Scientist: The target is an AcrR family DNA-binding transcriptional regulator from Microbacteriaceae: MADQTMQEPAKLTFIQRTRRAQLVECAITVLAEEGYAQASLSRIARRADVSRGVIPYHFANRDELLDAVVAEVYRIATSELRPKIDAQPTAAAAIRTFITGSAEFYRDFPTQMAALHEIVSHSRGDDNAATSEARRATEQELSAVGELLERGKQAGEFRDFSTRVMARSIRSALDGLLHDLRADPRHDVMADAEELAEIFARAMATGDARYGHFPRGRSRR

The starting design is a 65-residue minibinder: MTLGEFKKEQSAKAKALGLDVEKYGINDLWDDFDDDEEISPEDAERLREIYRVLRKVYLEREAKD

This is the structural model for those sequences.
């Protein structure tokens, strides 16, 4: 630190950022183990081994903390998936990787997914702010998938279809995997994900590839 | 101590307990900071207490999975 202004709140921000992460992780655990109704600020503070009075420095209320839980689960999912998707040479491979990678995430992060489910399923019955973060995250995912779908159409990998409807259909199918895994944690979600990847690959495929390629977007002519 | 030395200390403690630190992203909290930054002894002790709670949470999570 060469500047004396660097000795001020920035160092406290390190500790505050780490304390915030601790509270979010403890909230994830309480939600997953005890459910939405039991995930009070007092219960979360107890799990974090801090006084209840620590929480207002980081979160204005319970809804803000639960929003941070939603944001954290999506952040982890993106961190797990983005490198795998970005490594793919084609939009078709990227969409397949999104489907299978999402299923891998569901299998490998069950505590985080349980916490997310508790928030989403209990928040949808209310006019409240807790659903706003989940809705924002869903819209970001749909937009990102839509960009992949548009790239594939423009590159001639995919036939013409409604990008919005296709992206939503993929999201809905993945929600079906989550439902099955929640009903039975031993469910072979990867086998179903491979089947879904093939279903969508066929749904997006151009006509009979044996007749050659599509010069400059046949469907536009 | 430096932030880099602190990260090594916490990673070693987590590894000794059998935790996969890559899975939980414990050290990712400071990816935008220099590892050469100095941490006062007082701040290091505050951070150690926080990391102790995080390791406890992660161990409980792994035991249920």
């Amino acid at each position: 630190m060469a500047d004396q202004t660097m000795q001020e709140p920035a160092k406290l921000t390190f500790i505050q950022r780490t304390r915030r992460a601790q509270l979010v992780e403890c909230a994830i655990t309480v939600l997953a183990e005890e459910g939405y109704a039991q995930a009070s600020l007092s219960r979360i503070a107890r799990r974090a081994d801090v006084s209840r009075g620590v929480i207002p420095y980081h979160f204005a209320n319970r809804d803000e903390l639960l929003d941070a839980v939603v944001a954290e689960v999506y952040r982890i999912a993106t961190s797990e998936l983005r490198p795998k998707i970005d490594a793919q040479p084609t939009a078709a491979a990227a969409i397949r990787t999104f489907i299978t990678g999402s299923a891998e995430f569901y299998r490998d992060f069950p505590t985080q997914m349980a916490a997310l489910h508790e928030i989403v399923s209990h928040s949808r019955g209310d006019d409240n702010a807790a659903t706003s973060e989940a809705r924002r995250a869903t819209e970001q995912e749909l937009s990102a998938v839509g960009e992949l779908l548009e790239r594939g159409k423009q590159a001639g990998e995919f036939r013409d279809f409604s990008t919005r409807v296709m992206a939503r259909s993929i999201r809905s199918a993945l929600d079906g995997l989550l439902h099955d895994l929640r009903a039975d944690p031993r469910h072979d979600v990867m086998a179903d994900a491979e089947e879904l990847a093939e279903i969508f690959a066929r749904a997006m495929a151009t006509g009979d590839a044996r007749y050659g390629h599509f010069p400059r977007g046949r469907s536009r002519r | 101590m430096t932030l880099g030395e602190f990260k090594k200390e916490q990673s070693a403690k987590a590894k000794a307990l059998g935790l996969d630190v890559e899975k939980y992203g414990i050290n990712d909290l400071w990816d935008d900071f220099d590892d050469d930054e100095e941490i006062s002894p007082e701040d290091a002790e505050r951070l150690r207490e926080i990391y102790r709670v995080l390791r406890k949470v992660y161990l409980e999570r792994e035991a249920k999975d």

Where do they meet?

Colleague: A binder loop covers the target's F14 and R17, while the binder's second helix runs past the target's I15, T18, Q22 and E25. All structures and effects on binding here are computed, with none measured experimentally.

Scientist: The first trial combines D43E and I50V. Is it likely to gain or lose affinity?

Colleague: Likely to lose it. In the second helix, D43 touches target I15, and I50 rests against target T18, R19 and Q22. Valine may underfill that space, but the variant cannot be placed reliably.

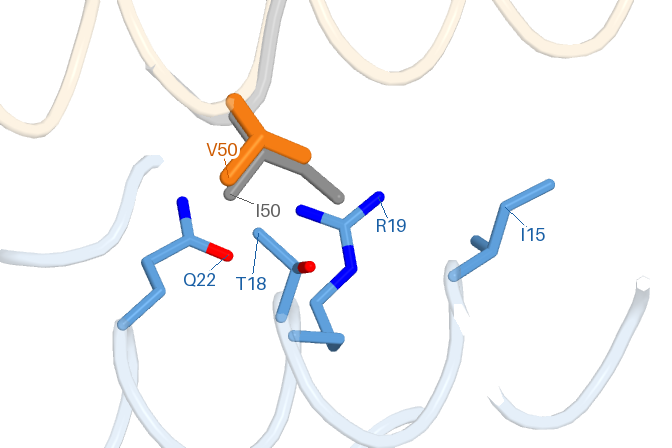
I50V overlaid on the earlier pose, with the old side chain gray, the new one orange and target I15, T18, R19 and Q22 blue. These views use one predicted model apiece and draw its polar contacts as dashes; some don't hold up in repeat predictions, and the text doesn't count them.

Scientist: Gain, loss or no change from K23R with R61L?

Colleague: A predicted loss. Loop residue K23 contacts target D108 and F109, while helical R61 forms a salt bridge with target E25 and hydrogen bonds to its backbone and T29. The new pose is uncertain, but leucine's side chain cannot make those bonds.

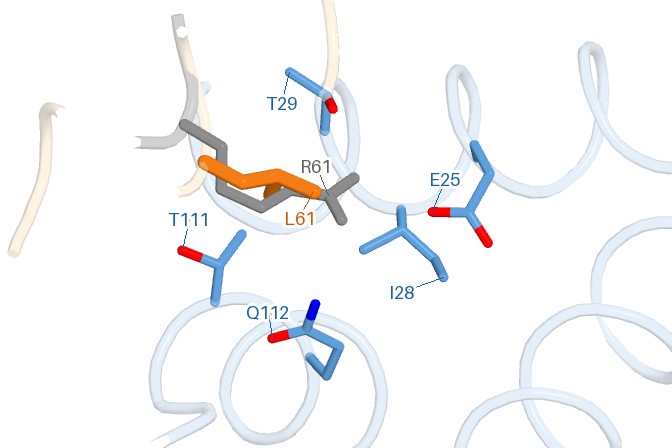
R61L near target E25, T29 and T111.

Scientist: Does L29D with R61H compromise recognition?

Colleague: Yes, in the prediction, with no dependable pose. Aspartate puts charge where the loop's L29 meets target T18 and A21, and histidine probably lacks the reach and charge to replace R61.

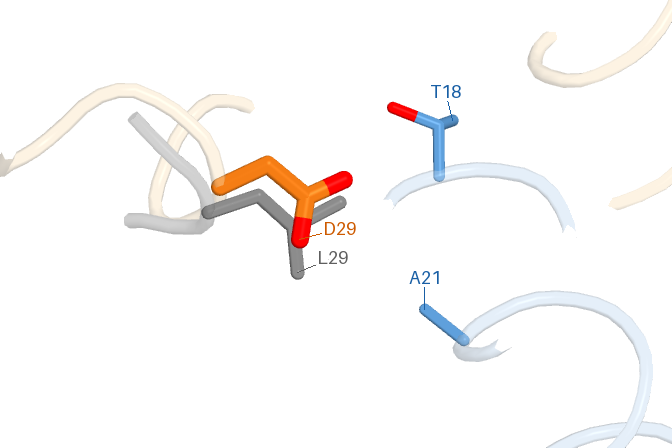
L29D overlaid on the earlier pose, beside target T18 and A21.

Scientist: Would D43P with R52G loosen the binder's hold?

Colleague: Yes, that is expected. Glycine gives up R52's salt bridge to target D49, and both replacements could unsettle the second helix, though the resulting arrangement is unclear.

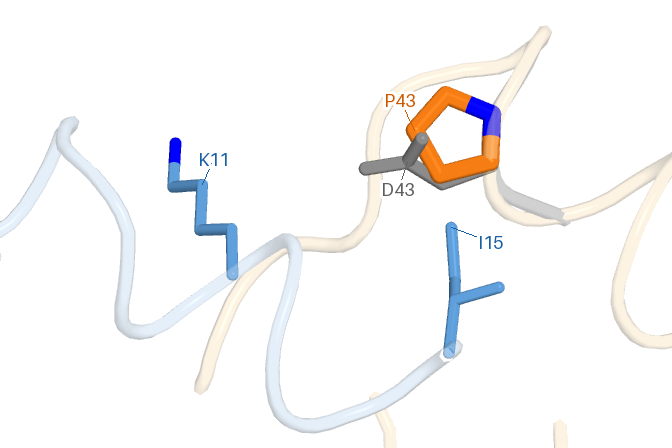
D43P on the earlier pose, near target K11 and I15.

Scientist: How do you assess affinity with D43N and L54F?

Colleague: It is predicted to fall. Asparagine removes a charge beside target I15, and phenylalanine may crowd target Q22 and E25, where helical L54 fits. Without a trustworthy pose, that remains inference.

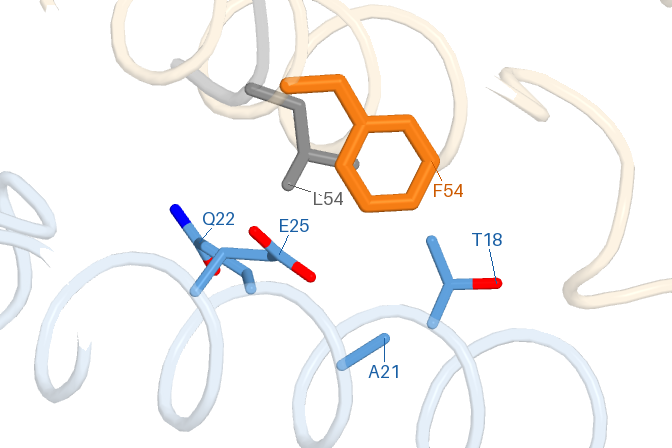
L54F on the earlier pose, near target Q22 and E25.

Scientist: Gain or loss from R46E with R61E?

Colleague: A computed loss, with placement unresolved. Helical R46 originally leans on target I15. Both mutations reverse a charge, and E61 would probably repel target E25.

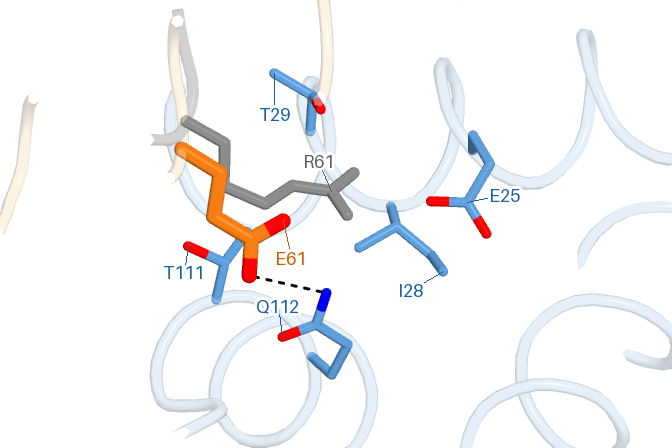
R61E near target E25, T29 and T111.

Scientist: Does recognition suffer with V57W and Y58N?

Colleague: Yes, as modelled, and no clear pose emerges. On the helix, V57 only grazes target E25, C26 and T29, yet tryptophan may be too large there. Asparagine also removes Y58's ring from against target E25.

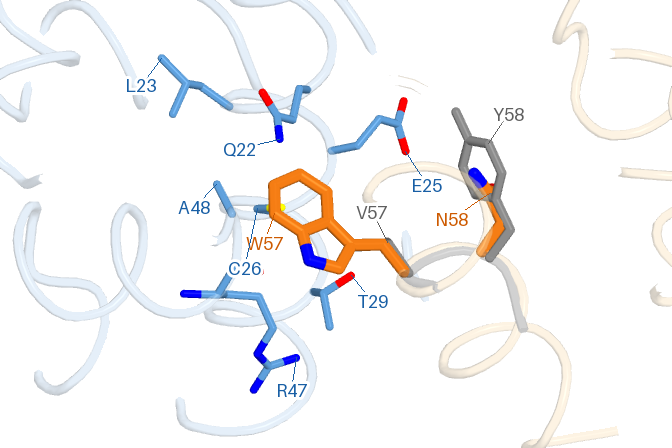
V57W and Y58N on the earlier pose, near target E25, C26 and T29.

Scientist: Would E37D with L54Y weaken the hold?

Colleague: Yes, it is predicted to. Shortening loop residue E37 may withdraw it from target F14. Tyrosine, like phenylalanine, may be too bulky at 54, although the new contacts are unknown.

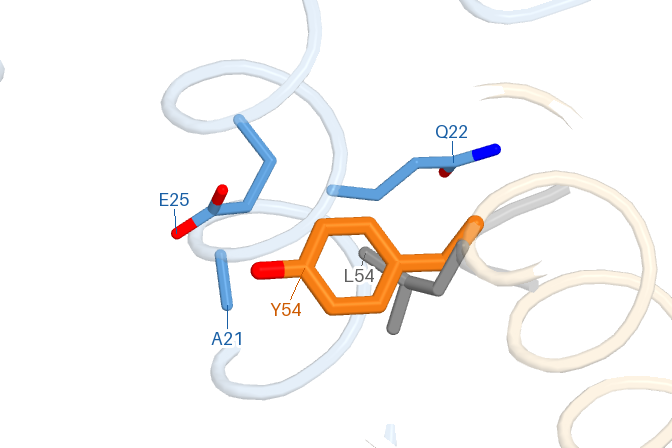
L54Y on the earlier pose, near target A21, Q22 and E25.

Scientist: Is V53Q with Y58K likely to raise or lower affinity?

Colleague: Lower it, by prediction. Helical V53 nestles against target Q22 and A48, where a longer polar group may fit poorly. Lysine could in principle pair with target E25, but no reliable pose supports that.

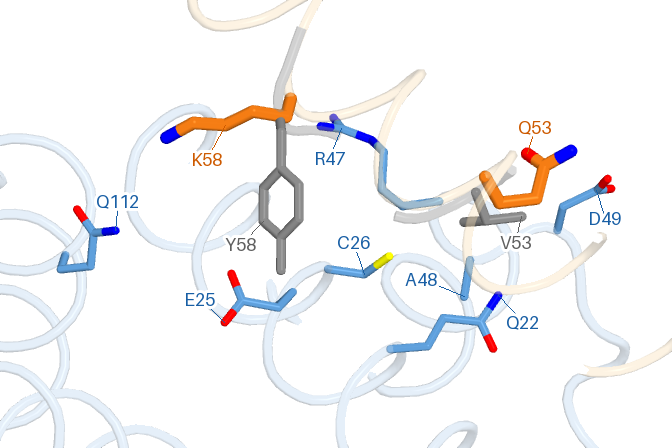
V53Q and Y58K on the earlier pose, near target Q22, E25 and A48.

Scientist: Gain, loss or neither from K23L with I50S?

Colleague: An expected loss, with uncertain geometry. Leucine cannot keep K23's hydrogen bond to the target's D108 backbone, and serine offers little of I50's nonpolar surface.

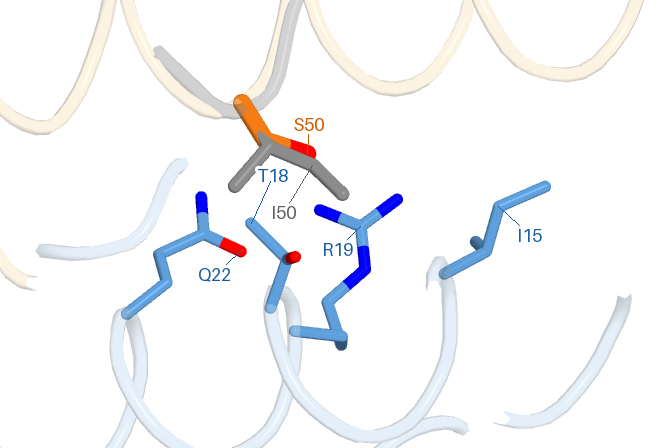
I50S on the earlier pose, near target T18, R19 and Q22.

Scientist: Does L47D with E60R impair recognition?

Colleague: Yes, computationally, so the start remains the incumbent. Helical L47 covers target I15 and T18, where burying aspartate could be costly. E60 pairs with target R47, which arginine would probably repel. The variant has no settled pose.

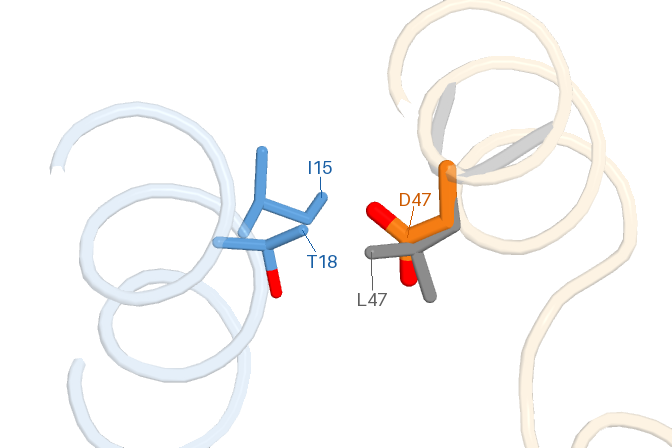
L47D on the earlier pose, beside target I15 and T18.

Scientist: Would D28R with W30Y compromise the hold?

Colleague: Unlikely; the predicted hold tightens greatly, and this becomes the incumbent. In the loop, Y30 keeps tryptophan's contact with target F14 and adds a hydrogen bond to T18, plausibly a benefit of its hydroxyl. D28 has no steady partner, whereas R28 approaches target R75, a like charge that hardly explains a gain. Binder E49 also stops sitting close to the similarly charged target D49. Neither mutation can be credited alone.

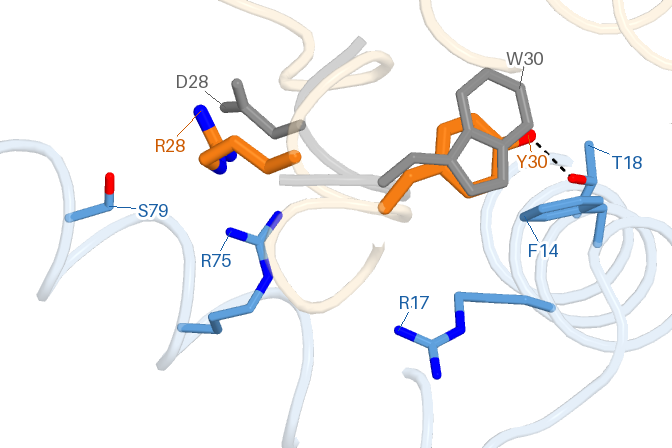
W30Y and D28R near target F14, T18 and R75.

Scientist: Which way is affinity likely to go with D32E and I50T?

Colleague: Far down, the prediction says. E32 preserves the loop's salt bridge to target R17. T50 hydrogen bonds to target Q22 but loses isoleucine's contact with R19, apparently a poor trade. Binder L29 also loses its backbone bond to target R17, and Y30 leaves target F14.

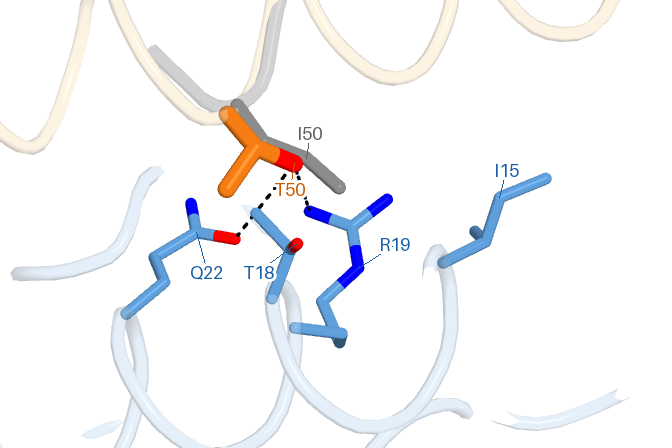
I50T near target T18, R19 and Q22.

Scientist: Gain, loss or no change from L29Q with R55N?

Colleague: A predicted gain, and both mutations join the incumbent. Q29 keeps leucine's backbone bond and packing with target R17 but gives up A21, while binder R28 now rests against target R75. Helical position 55 has no steady target contact before or after. These contacts do not clearly explain the improvement.

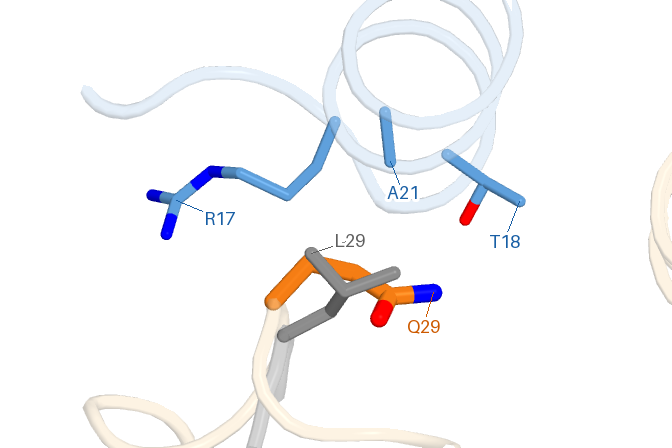
L29Q near target R17, T18 and A21.

Scientist: Does Q29I with R61E compromise recognition?

Colleague: Yes, severely in the model. I29 restores contact with target A21. E61 hydrogen bonds to target T111 but forfeits arginine's bonds to E25 and T29, which seems the likelier cause.

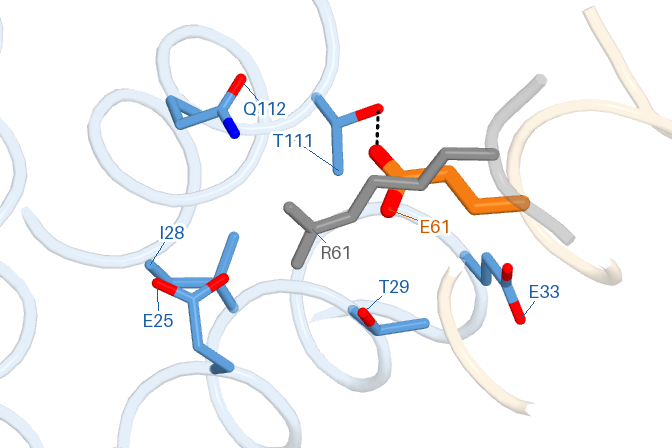
R61E near target E25, T29 and T111.

Scientist: Would R28Q with Q29H loosen the hold?

Colleague: Yes, a large drop is expected. Q28 replaces the like-charge pairing with a hydrogen bond to target R75, but no longer lies against it. H29 retains only the backbone bond to target R17, and binder E37 leaves target F14. Lost packing may outweigh the new bond.

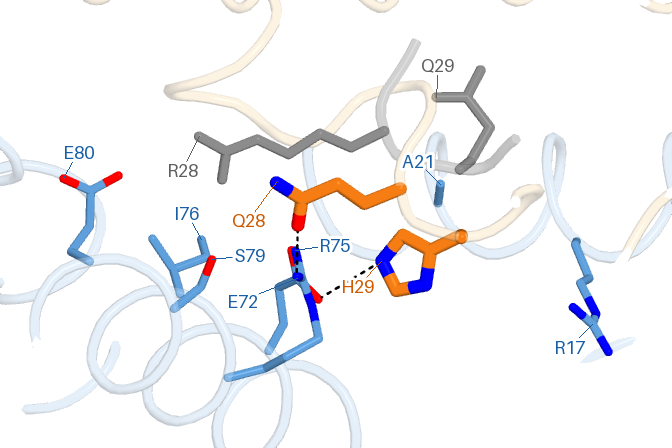
Q29H and R28Q near target R17 and R75.

Scientist: Is I50E with K64Y likely to gain or lose affinity?

Colleague: It is predicted to lose heavily, with no credible pose. Glutamate brings charge into I50's snug site, and tyrosine cannot keep the salt bridge from K64, at the helix's end, to target E33.

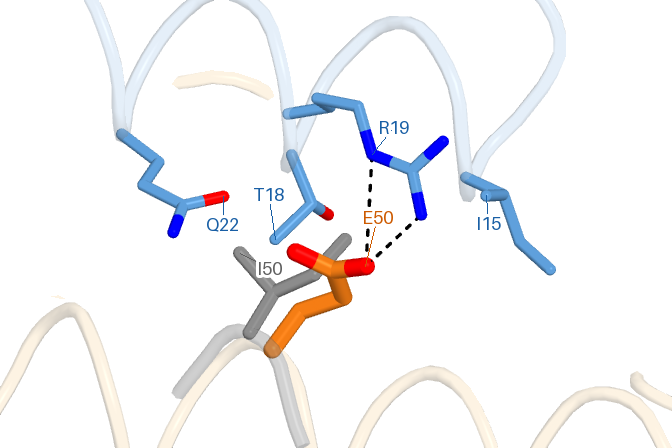
I50E near target T18, R19 and Q22.

Scientist: Gain or loss from I39A with I50F?

Colleague: A large computed loss. Alanine probably sacrifices loop residue I39's contact with target F14, and phenylalanine may overfill position 50, though the variant's placement is undetermined.

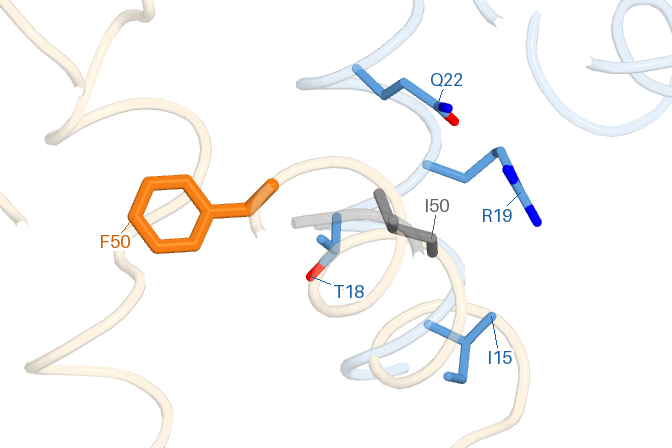
I50F on the earlier pose, near target T18, R19 and Q22.

Scientist: Which design ranks best overall?

Colleague: The incumbent with D28R, L29Q, W30Y and R55N, which has a confidently predicted interface and ranks far above the start: MTLGEFKKEQSAKAKALGLDVEKYGINRQYDDFDDDEEISPEDAERLREIYRVLNKVYLEREAKD

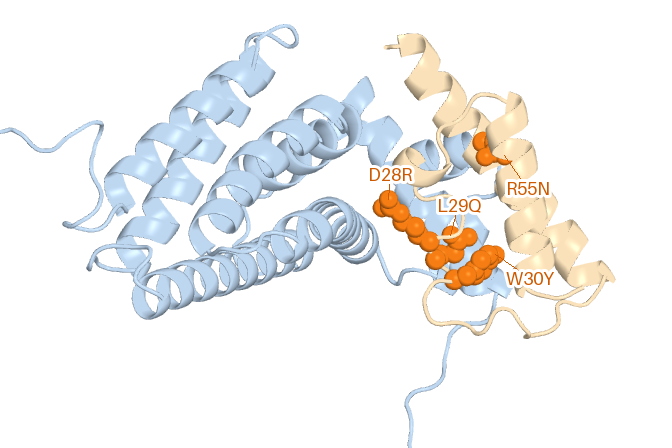
The final complex, with the target pale blue, the binder pale orange and side chains differing from the start as orange spheres.

Scientist: What does this target want from a binder?

Colleague: In the binder's loop, the predictions favor Y30, F33 and I39 around target F14, with the tyrosine also bonding to T18. They favor an acid at 32 and a backbone bond from 29 for target R17, with glutamine at 29 and arginine at 28.

Along the helix, they favor aliphatic L47, I50, V53 and L54 against the target's I15, T18 and Q22 face, Y58 and R61 against target E25, and K64 opposite target E33. They disfavor smaller, polar or aromatic replacements at 50, aromatics at 54, acid at 47 and replacing R61. Since the mutations come in pairs, each single-position preference is an inference.